The starting design was a nanobody modelled against a bacterial DUF2442 domain-containing protein. All structures and outcomes described here were computed, and none was tested at the bench.

Target sequence: MNPYVKAASALPDHRLLLTFENGDERIFDVTPYLERGVFVRLKNPSLFKLVKVVAGSVEWPGEIDLSYDTLYLGSQAAQHPHAA

Starting nanobody: QVQLVESGGGSVQAGGSLRLSCAASGVTSENVPMGWFRQAPGKQREFVAAILVRIGFTYYADSVKGRFTITRDNAKNTMYLQMDSLKPEDTAVYYCNAQVLNYNEPNADYWGQGTQVTVSS

Predicted structure:
């Protein structure tokens, strides 16, 4: 069972820093979605910055959302401070 | 108040190298991503590179991958951009950026004054 998102922050170049309920921190690249439907609107950085966690997934204004499953499976682990 | 001061810009021939510095003051949060953007005349400001301060994670625009390296000296509160194998298309004003992450409120961005990089063929 993939974990739910606990916190989400917008980063430069359409990345998200995600903290999951299991403690994992992961980076998700939204760029592949930016040519698809309502996600085109997220090309605007001012809109992209308004991401928030809703019910374990993320949403932006205008009913633009990505599920916790998509976010977990499509993200990469953030490096720990100990990683070289 | 966050203040960012860039230095290290200049003119160089294609294939050359430059190192940009961004000295930051007032940046006290572990959740402060820092990065570089650039703007050529008549173009929109575009992303170059970023580093997540707390965890050291780095990422780059495709156009600079393998040529540019972003690093941070936490003791000096200074971010660097090492630019190797420079091309004329890298000519731009380079801006240091810092972003305060607060998922309950819109993120605030802070920008430096910019430093000119000119790459001649």

The nanobody lay across the target's strands. Its Pro33 in CDR1 and Leu52 in CDR2 rested on target Leu11, while framework Phe47 covered target Pro12 and Asp13. In CDR2, Arg54 formed a salt bridge with target Glu25, Ile55 met target Ala78, and Phe57 lay against target Ile27 and Gln76. Binder Tyr59 leaned on target Pro12 and Arg15 and hydrogen-bonded to the Pro12 backbone. In CDR3, Leu101, Tyr103 and Pro106 touched target Ser9, Ala8 and Leu50, respectively, and Asp109 paired with target Lys49.

Each variant carried substitutions in the nanobody and was compared with its parent, the best design up to that point.

## Variant 1: position 99

For the p.Gln99Val variant, predicted affinity declined. In CDR3, Gln99 had grazed target Ala10, Leu11, Pro12 and Lys49, whereas the shorter valine brushed only Ala10 and Pro12. Binder Leu52 also left target Leu11, although binder Ile55 gained contacts. Glutamine's reach may have helped seat the interface, and it was retained.

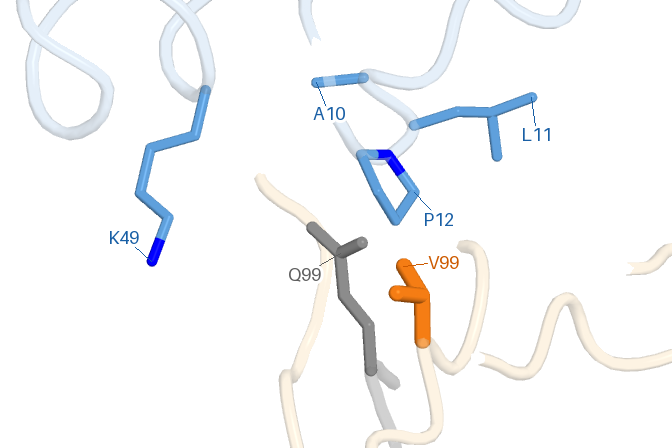
The p.Gln99Val site, with the old side chain in gray, the new one in orange, and target Ala10, Leu11, Pro12 and Lys49 in blue. Dashes in these pictures mark polar contacts in a single prediction; the description keeps to bonds found in a majority of the models.

## Variant 2: positions 57 and 103

According to the structural model, p.Phe57Tyr with p.Tyr103Val decreased binding. Tyr57 stayed against target Ile27 but lost Gln76, and the small Val103 gave up the ring's contact with target Ala8. New contacts from binder Ala50 and Asn107 apparently did not compensate. Neither substitution could be blamed individually, and the pair was dropped.

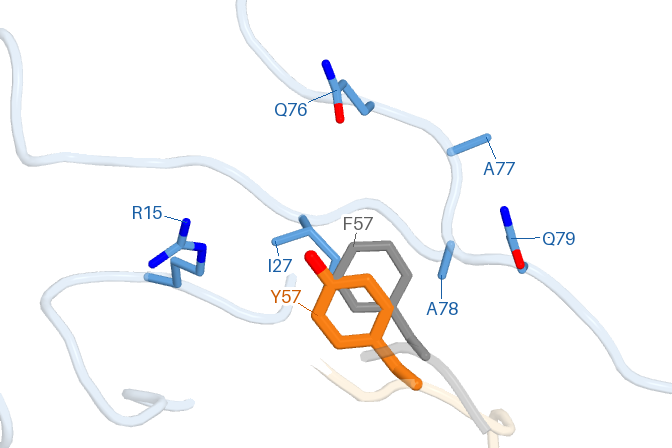
The p.Phe57Tyr site beside target Arg15, Ile27 and Gln76 to Gln79.

## Variant 3: positions 52 and 59

It seemed that p.Leu52Asn with p.Tyr59Phe left predicted affinity far lower. No reliable pose emerged, so any explanation rested on the parent's contacts. Asparagine put a polar amide where leucine had met the nonpolar target Leu11, and phenylalanine lacked the hydroxyl that had bonded to the target Pro12 backbone. Either could have mattered, and the parent stood.

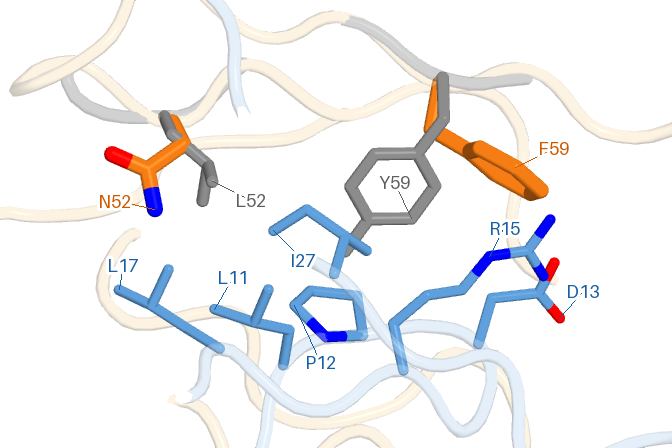
The p.Leu52Asn and p.Tyr59Phe variant laid onto the parent's pose, near target Leu11, Pro12 and Arg15.

## Variant 4: position 100

Introducing p.Val100Lys was predicted to leave binding essentially intact. Neither side chain made a lasting contact with the target, which probably explained why this CDR3 position accepted a charge. Binder Ile55 gained a contact with target Ile27, to no clear benefit, and valine was kept.

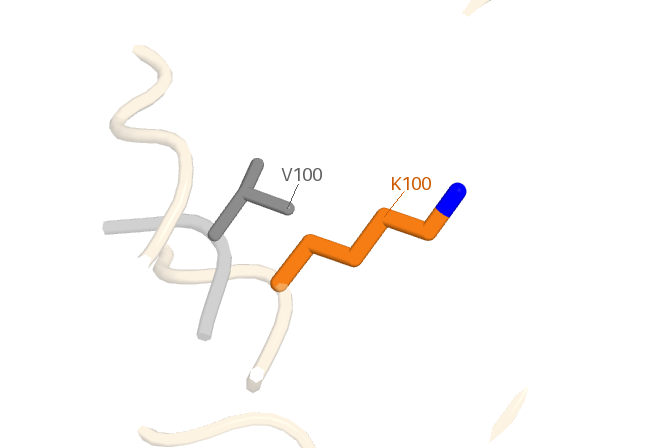
The p.Val100Lys site, with no target residue near enough to draw.

## Variant 5: positions 52 and 59

For the variant combining p.Leu52Ile and p.Tyr59Asn, computed affinity fell sharply. The nanobody could not be placed with confidence. Isoleucine branches closer to the backbone than leucine and may have fitted target Leu11 differently, while asparagine was probably too short to replace the ring against target Pro12 and Arg15. Both were discarded.

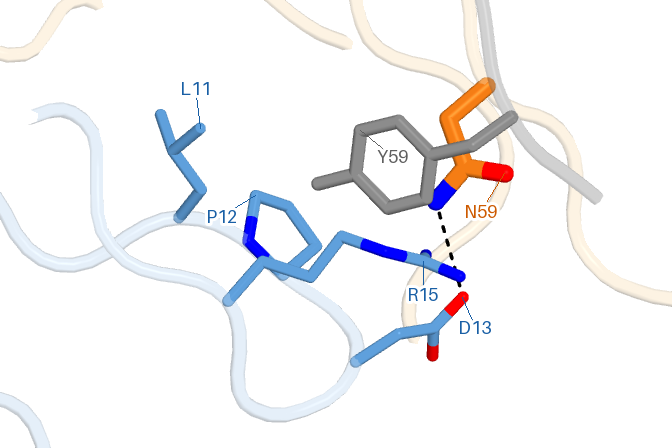
The p.Tyr59Asn site with target Leu11, Pro12, Asp13 and Arg15.

## Variant 6: positions 33 and 59

In the model, p.Pro33Ile with p.Tyr59Pro decreased binding. Ile33 reached target Pro12 as well as Leu11, but Pro59 touched only target Asp13, giving up the tyrosine's hydrogen bond and its packing on Pro12 and Arg15. The salt bridge to target Lys49 also disappeared. These losses seemed to outweigh gains at binder Arg54 and Ile55, and the parent remained.

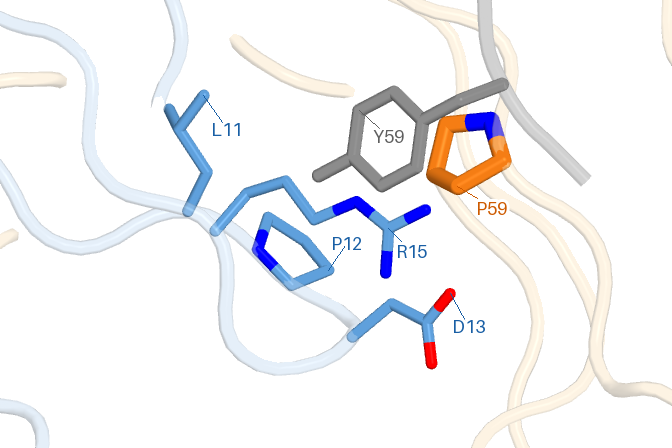
The p.Tyr59Pro site facing target Leu11, Pro12, Asp13 and Arg15.

## Variant 7: position 59

On its own, p.Tyr59Phe appeared to leave predicted affinity lower. The ring lay on target Leu11 and Arg15, with no hydrogen bond to Pro12. The pose shifted, making some new contacts but costing others at binder Phe47, Leu52 and Phe57. Since only a hydroxyl had been removed, its bond probably helped hold the nanobody in register. Tyrosine was kept.

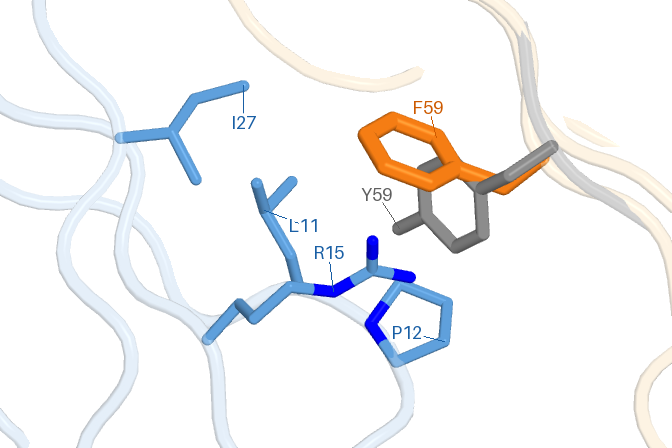
The p.Tyr59Phe site, with the parent laid onto the new pose, near target Leu11, Pro12, Arg15 and Ile27.

## Variant 8: position 50

Introducing p.Ala50Leu lowered modelled binding greatly. Ala50 in CDR2 had just reached target Pro12, and with leucine no dependable pose was found. A light contact need not mean spare room: the larger side chain may have crowded a proline already flanked by binder Phe47 and Tyr59. Alanine stayed.

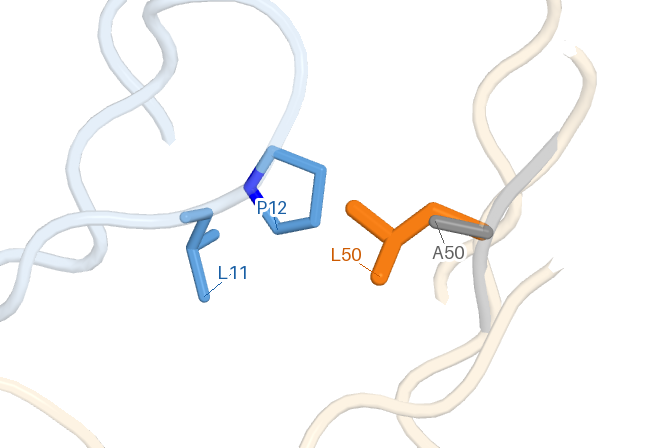
The p.Ala50Leu variant superimposed on the parent's pose, beside target Leu11 and Pro12.

## Variant 9: positions 57 and 103

For the p.Phe57Leu and p.Tyr103Phe variant, predicted affinity dropped steeply. One substitution removed the aromatic face lying on target Ile27 and Gln76, and the other took the hydroxyl from the ring beside target Ala8. The resulting pose was too uncertain to show which mattered, and neither was adopted.

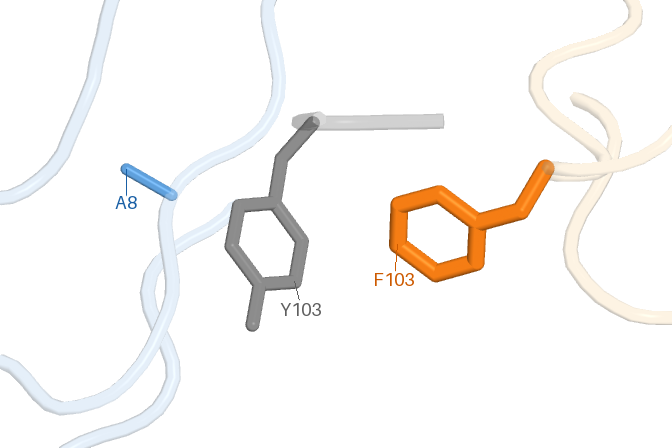
The p.Tyr103Phe site near target Ala8, with the variant laid onto the parent's pose.

## Variant 10: positions 54 and 57

According to the model, p.Arg54Gln with p.Phe57Tyr decreased binding severely. Neutral Gln54 lost the salt bridge to target Glu25 and found no stable partner, while Tyr57 again held target Ile27 without Gln76. The missing charge pair was a plausible cause, though it was not tested alone. The parent was retained.

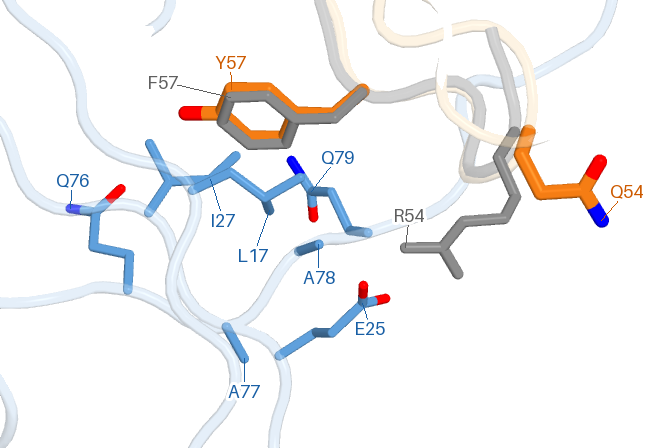
The p.Arg54Gln and p.Phe57Tyr sites with target Leu17, Glu25, Ile27 and Gln76.

## Variant 11: positions 57 and 109

It seemed that p.Phe57Tyr with p.Asp109Glu left predicted affinity higher. Tyr57 kept target Ile27 and exchanged Gln76 for Arg15, which it both leaned on and hydrogen-bonded. Glu109, one methylene longer than aspartate, preserved the salt bridge to target Lys49. Tyr57 had also appeared in weaker predictions, so its value may have depended on the accompanying substitution. The pair became the new parent.

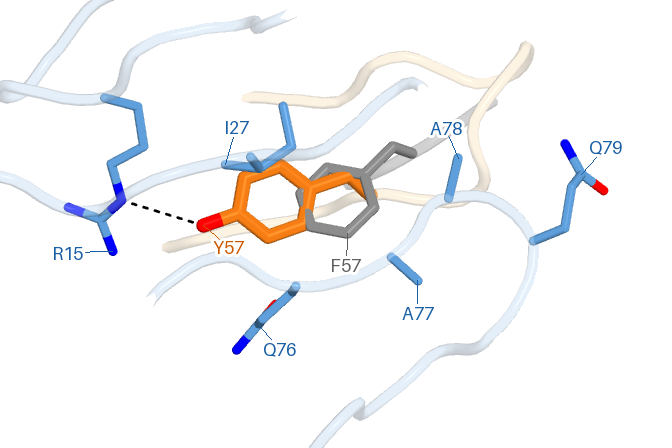
The p.Phe57Tyr site among target Arg15, Ile27 and Gln76 to Gln79.

## Variant 12: positions 105 and 106

Introducing p.Glu105Asp and p.Pro106Leu left computed binding about the same. The shorter Asp105 lost a glancing contact with target Lys49, while Leu106 rested on that lysine as the parent's proline had. Binder Asn104 traded a hydrogen bond to target Val53 for bonds to Ala8 and Lys52, suggesting an adaptable stretch of CDR3. Neither substitution was carried forward.

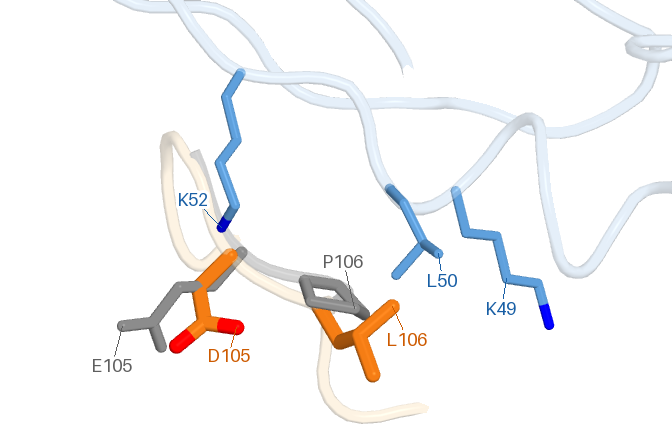
The p.Glu105Asp and p.Pro106Leu sites near target Lys49, Leu50 and Lys52.

## Variant 13: position 55

For the p.Ile55Leu variant, predicted affinity declined sharply. In the parent, Ile55 had nestled against target Glu25, Ile27 and Ala78, with a main-chain hydrogen bond to Gln79. The variant yielded no trustworthy pose, so contacts could not explain why moving a methyl branch cost so much in this background. The parent was unchanged.

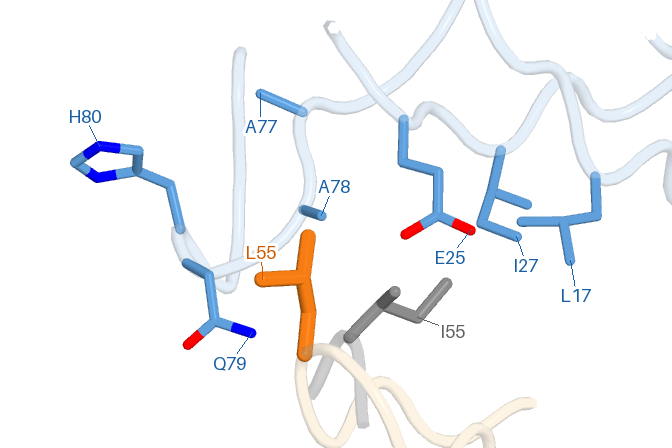
The p.Ile55Leu variant laid onto the parent's pose, among target Leu17, Glu25, Ile27, Ala78 and Gln79.

## Variant 14: position 33

According to the structural model, p.Pro33Ser increased binding. Serine only skimmed target Leu11 and Pro12, where proline had pressed on Leu11. However, binder Leu52 settled onto target Leu11, Ile55 reached target Gln79, and Tyr57 hydrogen-bonded to target Gln76, while some packing on target Asp13, Leu17 and Ile27 was lost. A smaller, less rigid residue may have let CDR2 sit more favorably. This variant became the parent.

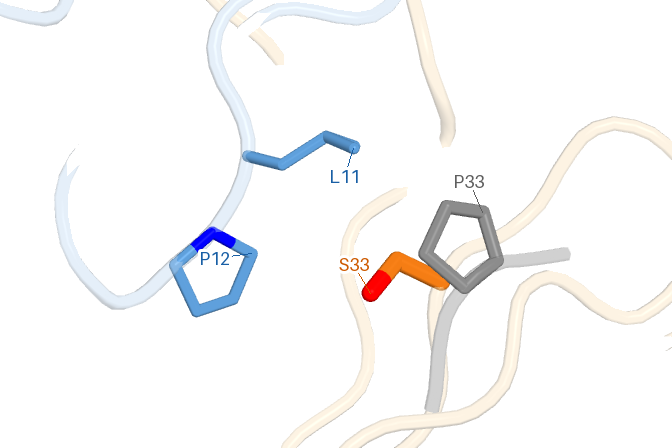
The p.Pro33Ser site next to target Leu11 and Pro12.

## Variant 15: positions 57 and 59

Together, p.Tyr57Trp and p.Tyr59Val appeared to leave modelled affinity much lower. Trp57 spread over target Leu11, Arg15 and Ile27 but lost the hydrogen bond to Gln76. Val59 met only target Asp13 and could not bond to the Pro12 backbone. Added bulk at one site apparently did not replace what the tyrosines had supplied, and both were kept.

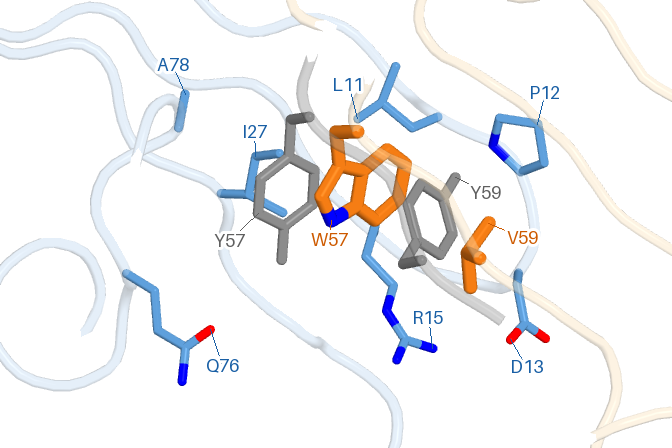
The p.Tyr57Trp and p.Tyr59Val sites with target Leu11, Pro12, Asp13, Arg15, Ile27 and Gln76.

## Variant 16: positions 102 and 108

Introducing p.Asn102Val and p.Ala108Glu left predicted binding largely intact. Position 102 lost a main-chain hydrogen bond to target Ser9, and position 108 had no persistent contact before or after. Binder Asn104 also lost its bond to the target Val53 backbone, so these CDR3 bonds seemed dispensable. The parent stayed in place.

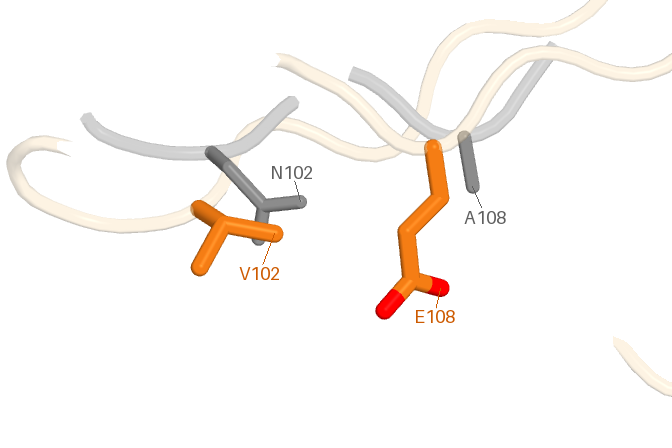
The p.Asn102Val and p.Ala108Glu sites, with no target residue close enough to show.

## Variant 17: position 103

For the p.Tyr103Val variant, computed affinity held steady. In this parent the ring had covered target Ala7, Ala8, Ser9 and Leu17, whereas valine reached only Ala7. That broad contact apparently contributed little, a reminder that touching a surface differs from stabilizing a complex. With no gain, tyrosine remained.

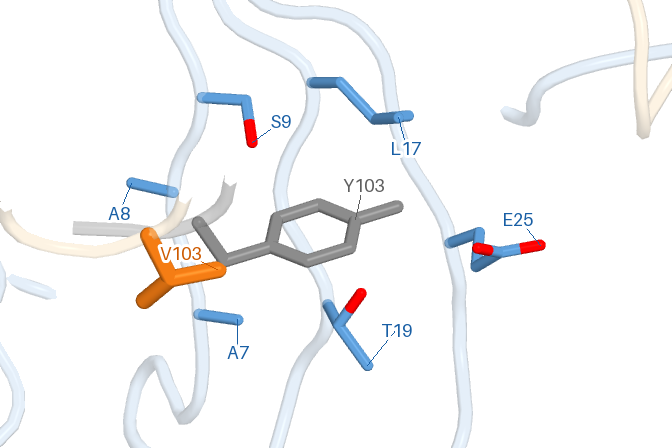
The p.Tyr103Val site over target Ala7, Ala8, Ser9 and Leu17.

## Variant 18: positions 103 and 104

In the model, p.Tyr103Val with p.Asn104Gly left binding essentially unaffected. Val103 again touched only target Ala7. Gly104 gave up the hydrogen bonds to the backbones of target Ala8 and Val53, along with packing on Val53. This strengthened the inference that the tip of CDR3 bore little load, and the parent was kept.

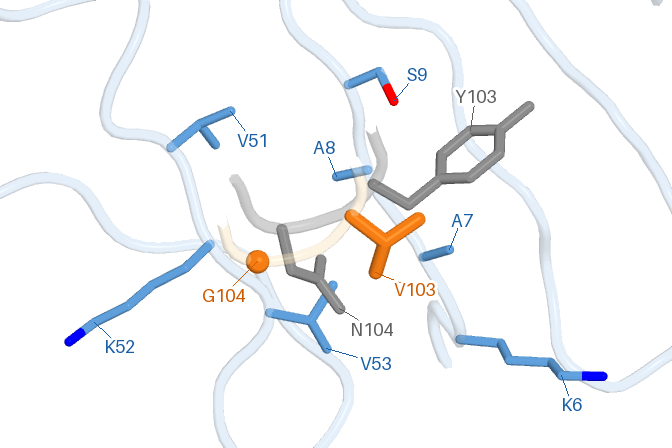
The p.Tyr103Val and p.Asn104Gly sites near target Ala7, Ala8, Ser9 and Val53.

## Variant 19: positions 55 and 104

It seemed that p.Ile55Leu with p.Asn104Pro left predicted affinity higher. Leu55 kept target Ala78 and Gln79 and added Leu17 and Glu25, bridging the target's strands and terminal loop. Pro104 lost the asparagine's contacts, and binder Asn102 its bond to target Ser9, but binder Tyr103 now reached target Val53. Leucine had fared badly in variant 13, so it may have needed Ser33, Pro104 or both. The two substitutions were carried forward.

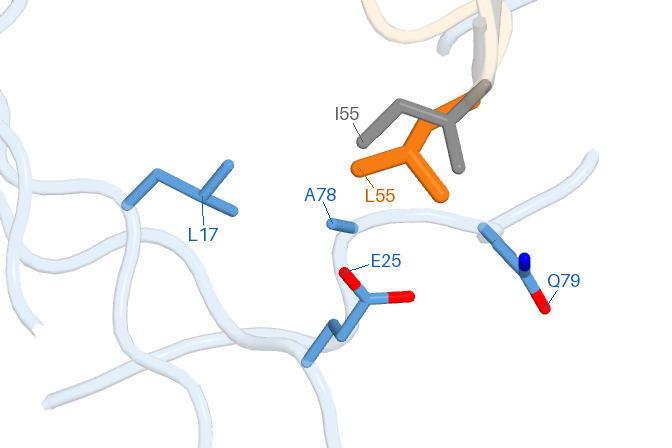
The p.Ile55Leu site with target Leu17, Glu25, Ala78 and Gln79.

## The resulting design

Variant 19 was the best overall, with a confidently modelled interface and far better predicted binding than the start. It carried p.Pro33Ser, p.Ile55Leu, p.Phe57Tyr, p.Asn104Pro and p.Asp109Glu.

Final nanobody: QVQLVESGGGSVQAGGSLRLSCAASGVTSENVSMGWFRQAPGKQREFVAAILVRLGYTYYADSVKGRFTITRDNAKNTMYLQMDSLKPEDTAVYYCNAQVLNYPEPNAEYWGQGTQVTVSS

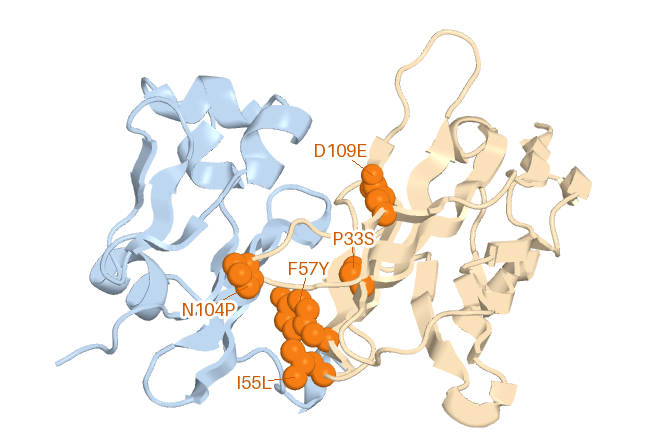
The final complex, with the target in pale blue, the nanobody in pale orange and the side chains that differ from the start as orange spheres.

The predictions favored a binder that enclosed target Leu11 and Pro12, using aromatic Phe37 and Phe47, nonpolar Leu52 and Leu101, and the long side chain of Gln99. Tyr59 had the clearest support, offering both a ring and a hydroxyl for the target Pro12 backbone. Nearby, small residues were preferred: alanine at 50 and serine at 33.

Along CDR2, the favored arrangement placed positive Arg54 opposite target Glu25, an aliphatic residue at 55 whose best shape depended on context, and a hydrogen-bonding tyrosine at 57 over target Ile27. Position 100 and much of the CDR3 tip tolerated change. The predictions argued against replacing Tyr59, enlarging Ala50 or shortening Gln99 and, less certainly because these came in pairs, against neutralizing Arg54, replacing Leu52 or removing the ring at 57.